Antibody Fv designs against a Bacteroidales tetratricopeptide repeat protein

The target is a tetratricopeptide repeat protein from Bacteroidales, or possibly one domain of it: METIRQLINDNKTDEALRLLNEYIKKNASDDEAFYLRGNVYRKMGDIRQALNNYLTAMELNPDSPAQTAYNAQIKILDFYNKDMFNH

The starting Fv, with VH and VL each numbered sequentially: VH: EVQLVESGGGLVQPGGSLRLSCAASGFDFDDYSMNWVRQAPGKGLEWVSYILFGGAKIYYADSVKGRFTISRDNAKNSLYLQMNSLRAEDTAVYYCARFIRLGLLFYTKDNRDYWGQGTLVTVSS VL: DIVMTQSPLSLPVTPGEPASISCRSSQSVQLGDGLSLLDWYLQKPGQSPQLLIYLASNRASGVPDRFSGSGSGTDFTLKISRVEAEDVGVYYCMQAFKSRTFGQGTRLEIK

This is the structural model for those sequences.
């Protein structure tokens, strides 16, 4: 986990994602791993995957910091969608 | 197509035991939390238990704690409820249900639940 | 445990008219300042229950747009803008914040 956090901080998102995927295969109930994977997807611009990973972290642990991250991302998405996409 | 089929219900005396099964098909069973919900005759719905995706965490209603055990066998796509020390108030139709999973909301357009048809458990002398 | 209280328990409605069902929780079912973990179900006569609304206000797949949900924290409302014959059944709210608890149910009937 410390190595993964360092990779995220260094913007090595592809390597962080690969390590997180391997970790989660063996540790499918670790809410922090899903929170970190949400952060990686957010940095990569994959907002749908970021939101799903934050929601998984909250399903595993209601006290996860993913709650705040999810809410912030949804507010940003609603703001830009309303302003940038006229449907 | 998603299907859930409960079995194992029947008549049992107070203090007895039953094991319910739910056979799942049409979806990746490992990815979903699974639930047992019961409904006594003429009454409302009562949630009984769930087991999170992957089997990591298990939760029970207070009314069944210590008497019921939920489990899953992901290799067999099956959900189970072992019911011990049965009481008259446990008489109900028992449903197996796949509730919506929040962590999959943005992967699919098909955001809905699925329920079986239920199996009747009667606890009576 | 979180107690879910529905009102009314019996709701006769004339077809084509609106209906409204209230659900109140004994404590907040909201994660922080965000999601309210409150779902609505319908059980039609002789059928298994089905999800109508999740996270207070989102319609499940296949649910007609005459159904809408609102509220946050402890007070929630399900509305049907124009009741149709197929809407007959028992409506339940359910919290998913701390384990799961259903309300008592509201029986909607055509009068």
């Amino acid at each position: 986990m410390e190595t993964i956090r360092q990779l995220i901080n260094d913007n090595k998102t592809d390597e962080a994602l690969r390590l997180l995927n391997e970790y989660i295969k063996k540790n499918a109930s670790d809410d922090e791993a899903f929170y970190l994977r949400g952060n990686v997807y957010r940095k990569m611009g994959d907002i749908r995957q970021a939101l799903n990973n934050y929601l998984t972290a909250m399903e595993l642990n209601p006290d996860s910091p993913a709650q705040t991250a999810y809410n912030a991302q949804i507010k940003i998405l609603d703001f830009y969608n309303k302003d940038m996409f006229n449907h | 197509e998603v299907q859930l089929v409960e079995s194992g219900g029947g008549l049992v005396q107070p203090g007895g035991s039953l094991r319910l099964s739910c056979a799942a098909s049409g979806f990746d069973f490992d990815d979903y939390s699974m639930n047992w919900v019961r409904q006594a005759p003429g009454k409302g719905l009562e949630w009984v238990s769930y087991i999170l995706f992957g089997g990591a965490k298990i939760y029970y209603a207070d009314s069944v704690k210590g008497r019921f055990t939920i489990s899953r066998d992901n290799a067999k796509n099956s959900l189970y409820l072992q019911m011990n020390s049965l009481r008259a108030e446990d008489t109900a139709v028992y449903y197996c249900a796949r509730f919506i999973r929040l962590g999959l909301l943005f992967y699919t357009k098909d955001n809905r639940d699925y329920w079986g048809q239920g199996t009747l458990v009667t606890v009576s002398s | 445990d979180i107690v879910m209280t529905q009102s009314p328990l019996s709701l006769p409605v004339t077809p084509g008219e609106p209906a409204s069902i209230s659900c109140r929780s004994s404590q907040s079912v909201q994660l922080g300042d965000g999601l309210s973990l409150l779902d609505w179900y319908l059980q039609k006569p002789g059928q298994s229950p089905q999800l109508l609304i999740y996270l207070a206000s989102n319609r499940a797949s296949g649910v007609p747009d005459r159904f809408s949900g609102s509220g946050s924290g402890t007070d929630f409302t399900l509305k049907i803008s124009r009741v149709e014959a197929e809407d007959v059944g028992v409506y339940y709210c359910m919290q998913a914040f701390k384990s799961r608890t259903f309300g008592q149910g509201t029986r909607l009937e055509i009068k």

All structures and changes in binding described here are predictions, not measurements.

The first design puts asparagine in place of VH Leu102, a CDR-H3 residue that rests against target Leu55 and Glu59 and hydrogen-bonds to Glu59 through its backbone. Against the target, it is predicted to perform far worse than its parent, the starting Fv. No reliable bound structure emerges. A short polar amide is probably a poor substitute for leucine beside the nonpolar Leu55.

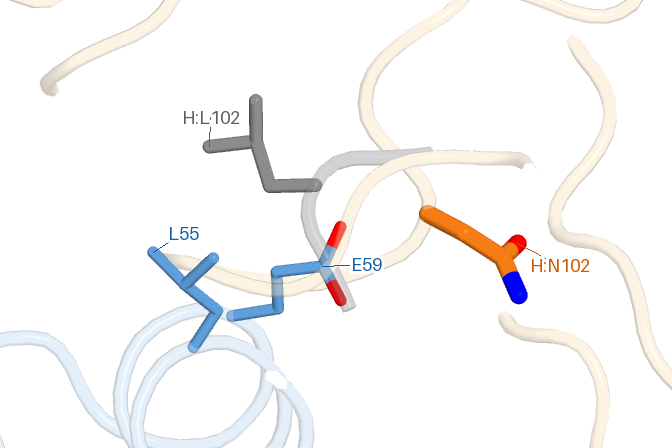
Asparagine in place of VH Leu102, overlaid on the parent's pose near target Leu55 and Glu59, with the old side chain gray, the new one orange and target residues blue. Dashes in these pictures mark polar contacts in a single prediction; only those that persist from model to model count as bonds in the text.

Next comes tryptophan in place of VH Phe106, which lies against target Arg48, Leu51, Asn52 and Leu55 and makes a backbone hydrogen bond to Asn52. The modelled bond with the target is much weaker than the parent's. The Fv cannot be placed with confidence, perhaps because the double ring is too broad for a site that holds a single one.

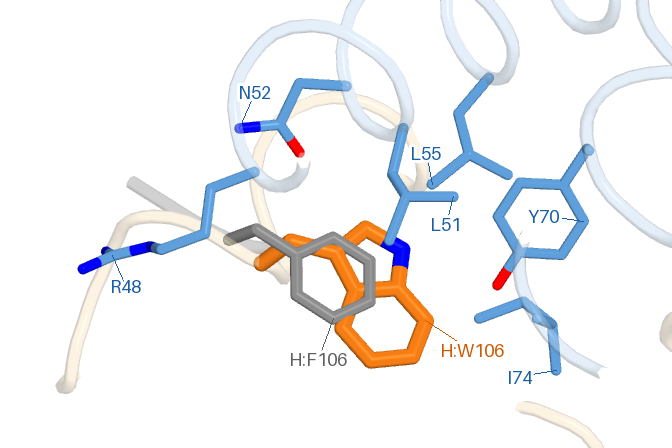
Tryptophan in place of VH Phe106, overlaid on the parent's pose near target Arg48, Leu51, Asn52 and Leu55.

VH Tyr107 hydrogen-bonds to target Gln49 and leans on both Gln49 and Asn52. Given threonine in its place, the design is expected to surpass the parent by a wide margin, and it becomes the new parent. Threonine touches target Arg48 and Gln49 and hydrogen-bonds to Asn52. VH Leu105 also reaches target Phe85, and VH Phe106 reaches Tyr70 and Ile74, which suggests that the smaller residue lets the loop seat more fully.

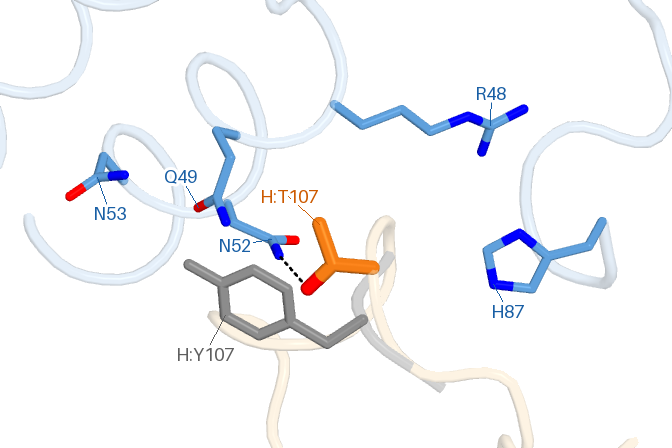
Threonine in place of VH Tyr107, with target Arg48, Gln49 and Asn52.

In CDR-L1, isoleucine goes in place of VL Leu31, which contacts target Met58 and Pro62. This sequence is predicted to bind about as tightly as the parent and is not adopted. Isoleucine makes no lasting contact, and contacts from VH Ala56 to target Ser29 and VL Tyr54 to target Phe85 also lapse. The leucine's packing appears to contribute little.

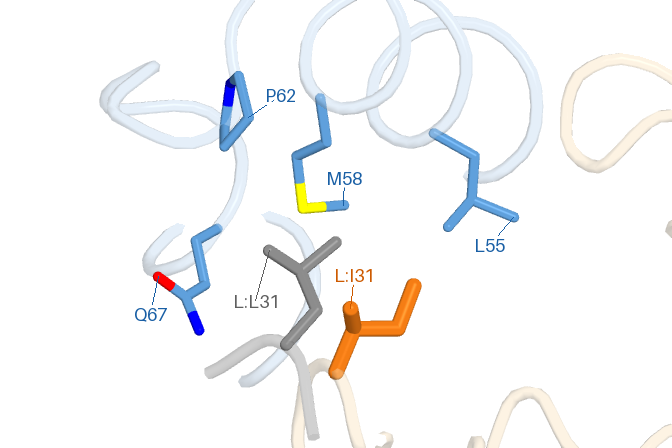
Isoleucine in place of VL Leu31, with target Met58, Pro62 and Gln67.

Another design has serine in place of VH Phe53, whose CDR-H2 ring sits on target Thr56 and Leu60. Its computed performance is far below the parent's. It has no dependable pose, and serine is presumably too small and polar to cover the same surface.

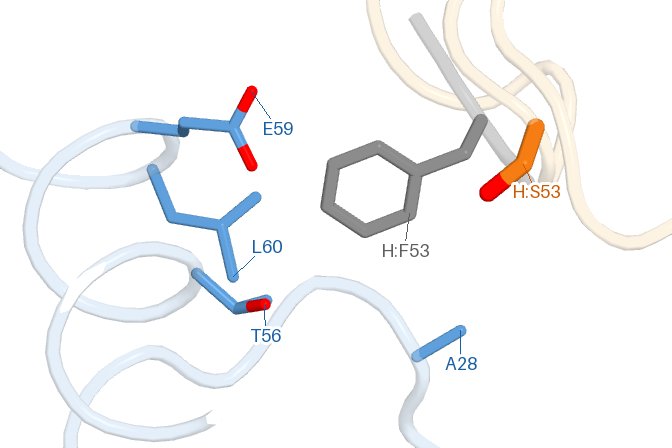
Serine in place of VH Phe53, overlaid on the parent's pose near target Thr56, Glu59 and Leu60.

Threonine in place of VH Phe53 addresses the same contact with target Thr56 and Leu60. The predicted bond is much weaker than in the parent. Again the pose is uncertain. An extra methyl group does not seem to make up for the ring, so this patch likely needs a large nonpolar side chain.

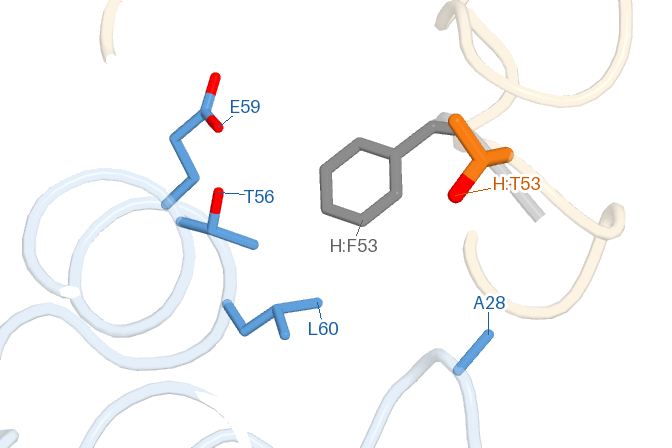
Threonine in place of VH Phe53, overlaid on the parent's pose near target Thr56, Glu59 and Leu60.

VL Asp33 only grazes target Gln67 and Asn71 in the current parent. With isoleucine in its place, the design is expected to outdo the parent, and the replacement is carried forward. Isoleucine packs against target Asn71, Ile74 and Lys75, and its backbone hydrogen-bonds to Asn71. VL Leu31 gains a backbone bond to target Gln67 and VL Leu35 reaches target Leu55, while CDR-H3 gives up contacts with target Gln49, Ile74 and Phe85. A nonpolar side chain probably suits Ile74 and the hydrocarbon stem of Lys75 better than a carboxylate does.

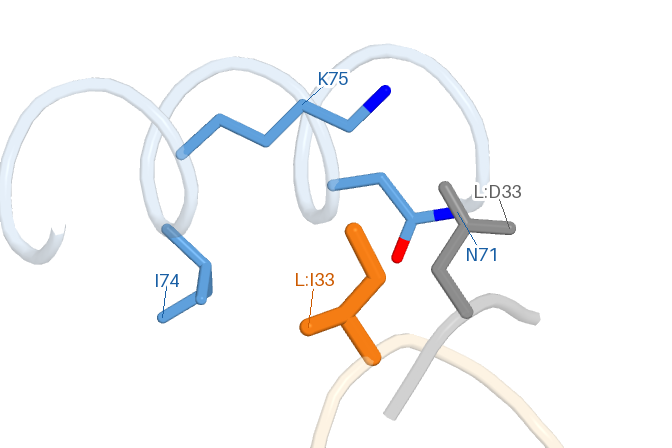
Isoleucine in place of VL Asp33, with the old binder overlaid on the new pose near target Asn71, Ile74 and Lys75.

Asparagine is then tried in place of VH Lys57, which hydrogen-bonds to the backbone of target Leu60. Modelled binding is about as tight as before, and the parent stays. Asparagine merely brushes target Ser29 and Leu60, and VH Leu102 loses touch with target Leu55. The lysine's bond seems dispensable.

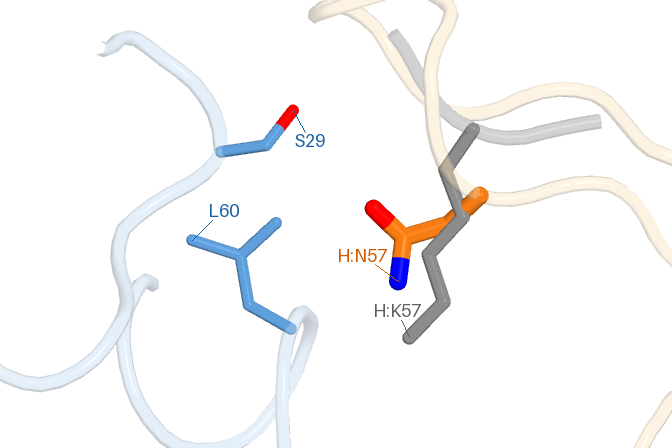
Asparagine in place of VH Lys57, with target Ser29 and Leu60.

The next replacement is alanine in place of VH Gly103, whose backbone hydrogen-bonds to target Glu59. The design is predicted to perform far worse than the parent. Alanine touches target Thr56, but the Glu59 bond disappears, as do the hydrogen bonds from VH Arg101 to target Thr56 and VH Leu105 to target Asn52, and the packing of VH Phe106 on target Arg48. Even a methyl group apparently disturbs the close fit of this loop.

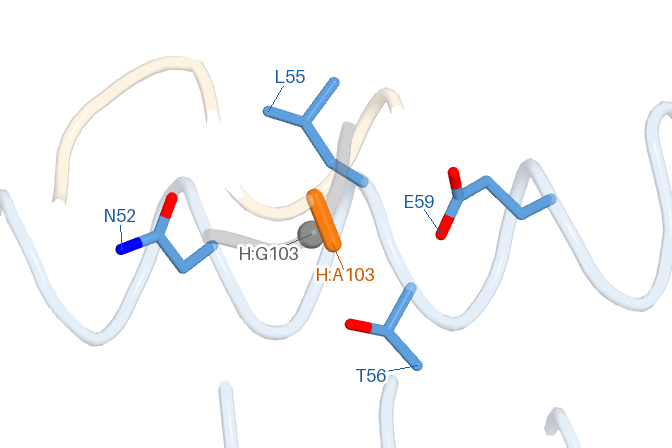
Alanine in place of VH Gly103, with target Asn52, Leu55, Thr56 and Glu59.

Histidine in place of VH Leu102 revisits the residue lying against target Leu55 and Glu59. The computed bond is much weaker than the parent's. As with asparagine, no trustworthy pose results. Two polar residues of different shapes fare alike, pointing to a need for aliphatic character here.

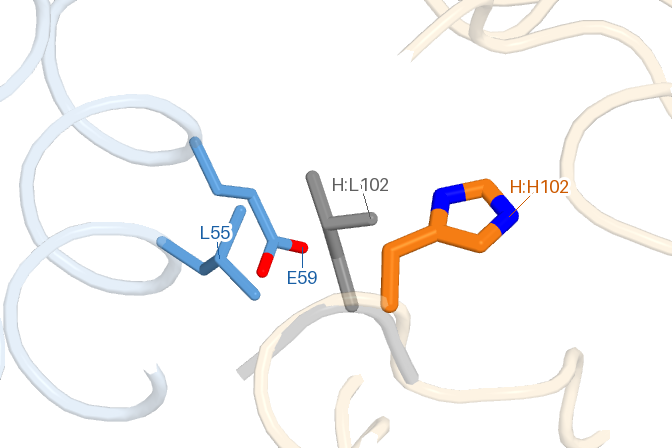
Histidine in place of VH Leu102, with target Leu55 and Glu59.

VH Thr108 has no consistent contact with the target. Given asparagine in its place, the design is expected to roughly equal the parent, which is retained. The new side chain just skims target His87, likely too lightly to matter.

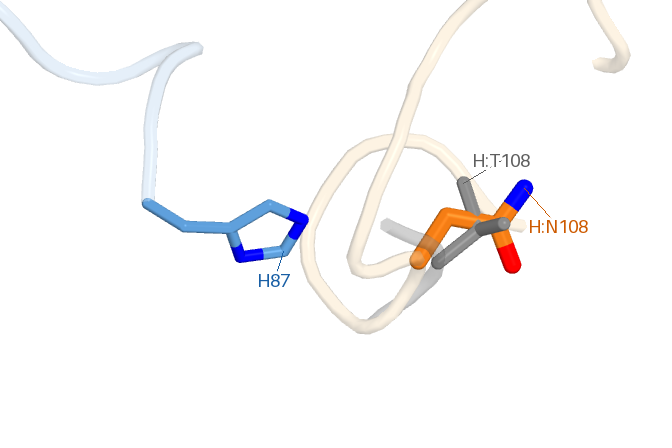
Asparagine in place of VH Thr108, with target His87.

Tyrosine goes in place of VH Phe106, which now packs against target Arg48, Leu51, Leu55 and Tyr70, with backbone bonds to Arg48 and Asn52. This sequence is predicted to bind more tightly and takes over as parent. Tyrosine keeps those contacts, hydrogen-bonds to target Tyr70 and reaches Met84 and Phe85. VH Leu105 and VL Asn58 also meet target Phe85, though VH Leu102 leaves target Leu55. The hydroxyl probably helps by adding a polar link without widening the ring as tryptophan does.

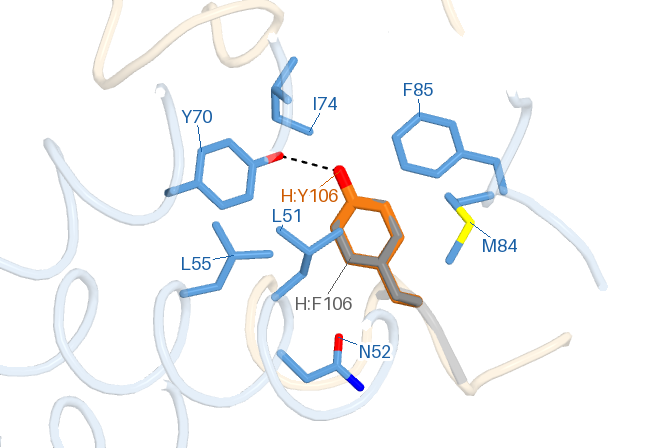
Tyrosine in place of VH Phe106, with target Leu51, Leu55, Tyr70, Met84 and Phe85.

The following design has alanine in place of VL Gly32, which sits at the fringe of target Gln67 and Asn71. Its predicted performance is worse than the parent's. Alanine hardly touches Gln67, while its neighbours VL Leu31 and Ile33 lose their backbone bonds to the target and Leu31 leaves target Met58. CDR-H3 gains contacts with target Gln49, Leu55 and Ile74, evidently without compensating. Glycine may permit the turn that lines up both bonds.

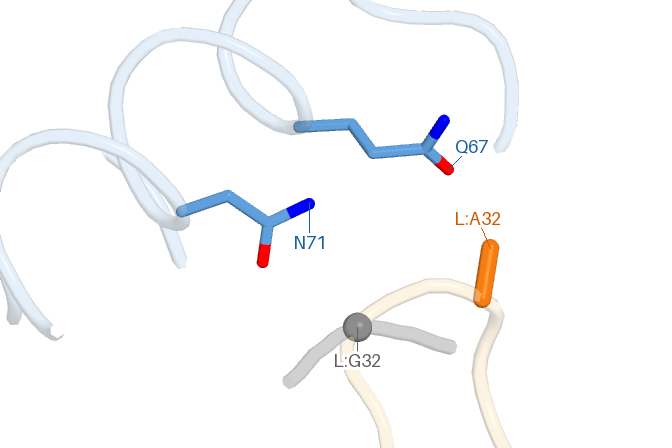
Alanine in place of VL Gly32, with target Gln67 and Asn71.

Asparagine in place of VH Lys57 returns on the present parent, where lysine still bonds to the backbone of target Leu60. The modelled bond with the target is about as strong as the parent's, and lysine stays. Asparagine again only grazes target Ser29 and Leu60, and VH Leu105 and VL Asn58 lose target Phe85. The lysine thus looks optional in both backgrounds.

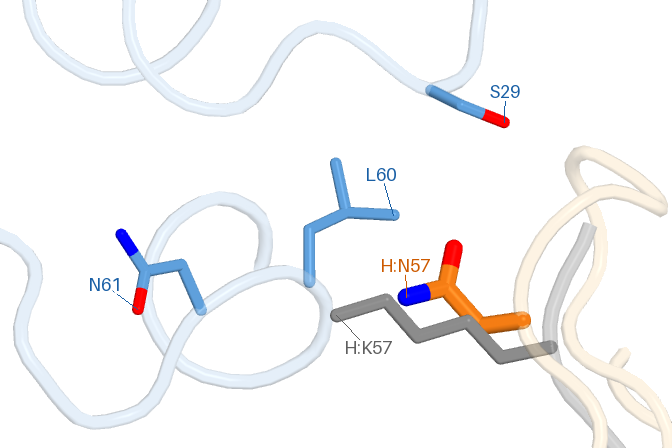
Asparagine in place of VH Lys57, with target Ser29, Leu60 and Asn61.

VL Leu31 now touches target Met58 and makes a backbone bond to Gln67. With arginine in its place, the design is expected to match the parent and is set aside. Arginine keeps both contacts and adds target Pro62, plausibly through its long stem. Together with the isoleucine result, this suggests a tolerant position.

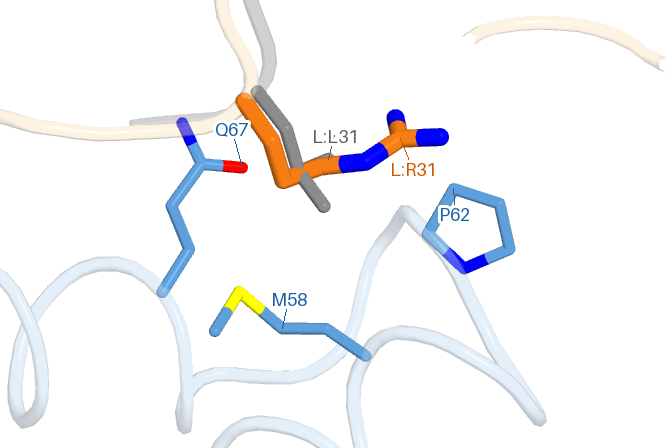
Arginine in place of VL Leu31, with target Met58, Pro62 and Gln67.

Aspartate is tried in place of VL Tyr54, a framework residue with no stable target contact in this parent. The sequence is predicted to bind far more loosely. Aspartate makes no stable contact either, but the pose shifts, VH Thr107 loses its bond to target Asn52, and VL Asn58 leaves target Phe85. Direct contacts do not explain this; the tyrosine may support the neighbouring loops.

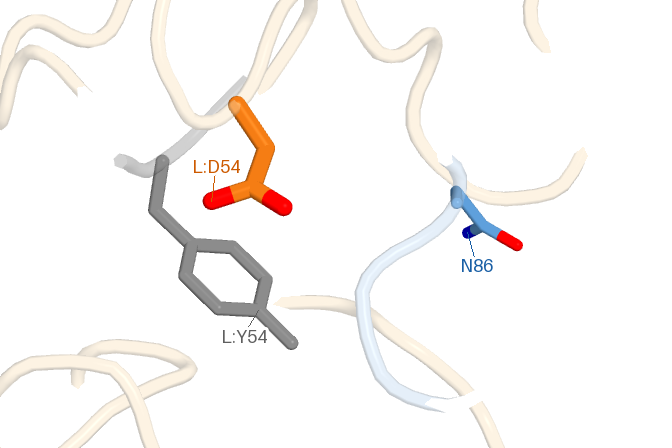
Aspartate in place of VL Tyr54, with target Asn86.

Isoleucine in place of VL Leu35 alters a side chain that rests on target Leu55 and Tyr70. The design is predicted to perform worse than the parent. Isoleucine keeps Tyr70 but misses Leu55, probably because branching nearer the backbone changes its reach.

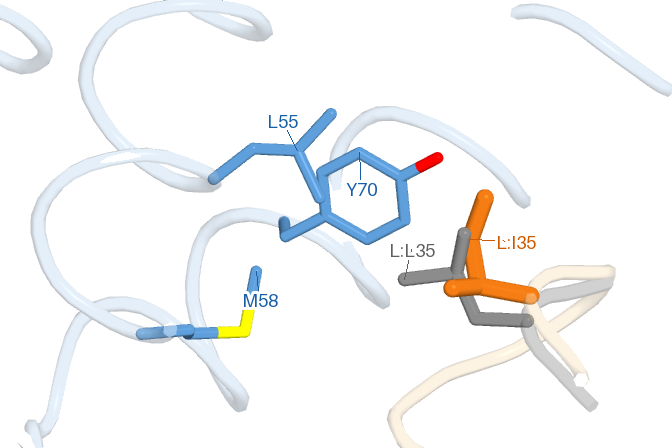
Isoleucine in place of VL Leu35, with target Leu55, Met58 and Tyr70.

The best design overall has threonine in place of VH Tyr107, isoleucine in place of VL Asp33 and tyrosine in place of VH Phe106. It has a confidently modelled interface and is predicted to bind far better than the starting Fv.

Its sequence is: VH: EVQLVESGGGLVQPGGSLRLSCAASGFDFDDYSMNWVRQAPGKGLEWVSYILFGGAKIYYADSVKGRFTISRDNAKNSLYLQMNSLRAEDTAVYYCARFIRLGLLYTTKDNRDYWGQGTLVTVSS VL: DIVMTQSPLSLPVTPGEPASISCRSSQSVQLGIGLSLLDWYLQKPGQSPQLLIYLASNRASGVPDRFSGSGSGTDFTLKISRVEAEDVGVYYCMQAFKSRTFGQGTRLEIK

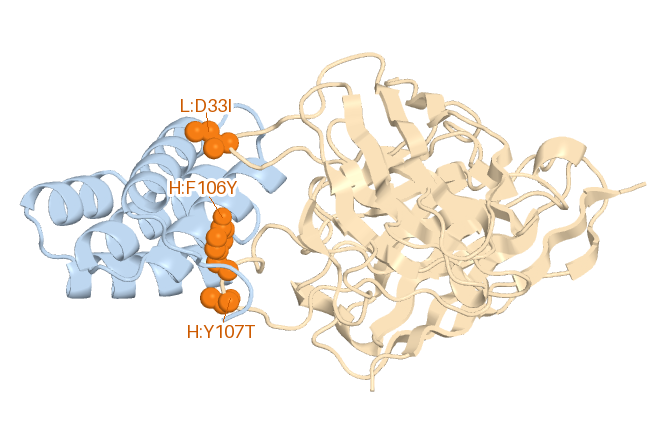
The final complex, with the target pale blue, the Fv pale orange and side chains that differ from the start as orange spheres.

The predictions favor a binder that covers the nonpolar surface of the target's helices and pins it with backbone hydrogen bonds. CDR-H3 carries much of this. VH 106 suits a single aromatic ring, preferably tyrosine, near target Leu51, Leu55 and Tyr70, and VH 107 suits a small hydrogen-bonding residue at target Asn52. VH Leu102 and Gly103 hold the backbone against target Glu59. VH Arg101 forms a salt bridge to that glutamate and VH Leu105 packs on target Leu55 and Phe85, though neither was varied. On the flanks, the models favor phenylalanine at VH 53 over target Thr56 and Leu60, isoleucine at VL 33 against target Ile74 and Lys75, and leucine at VL 35 on target Leu55 and Tyr70.

They disfavor polar residues at VH 102, small polar ones at VH 53, tryptophan at VH 106, alanine for the glycines at VH 103 and VL 32, isoleucine at VL 35 and aspartate at VL 54. VH 57, VH 108 and VL 31 tolerate the replacements tried, with no predicted gain.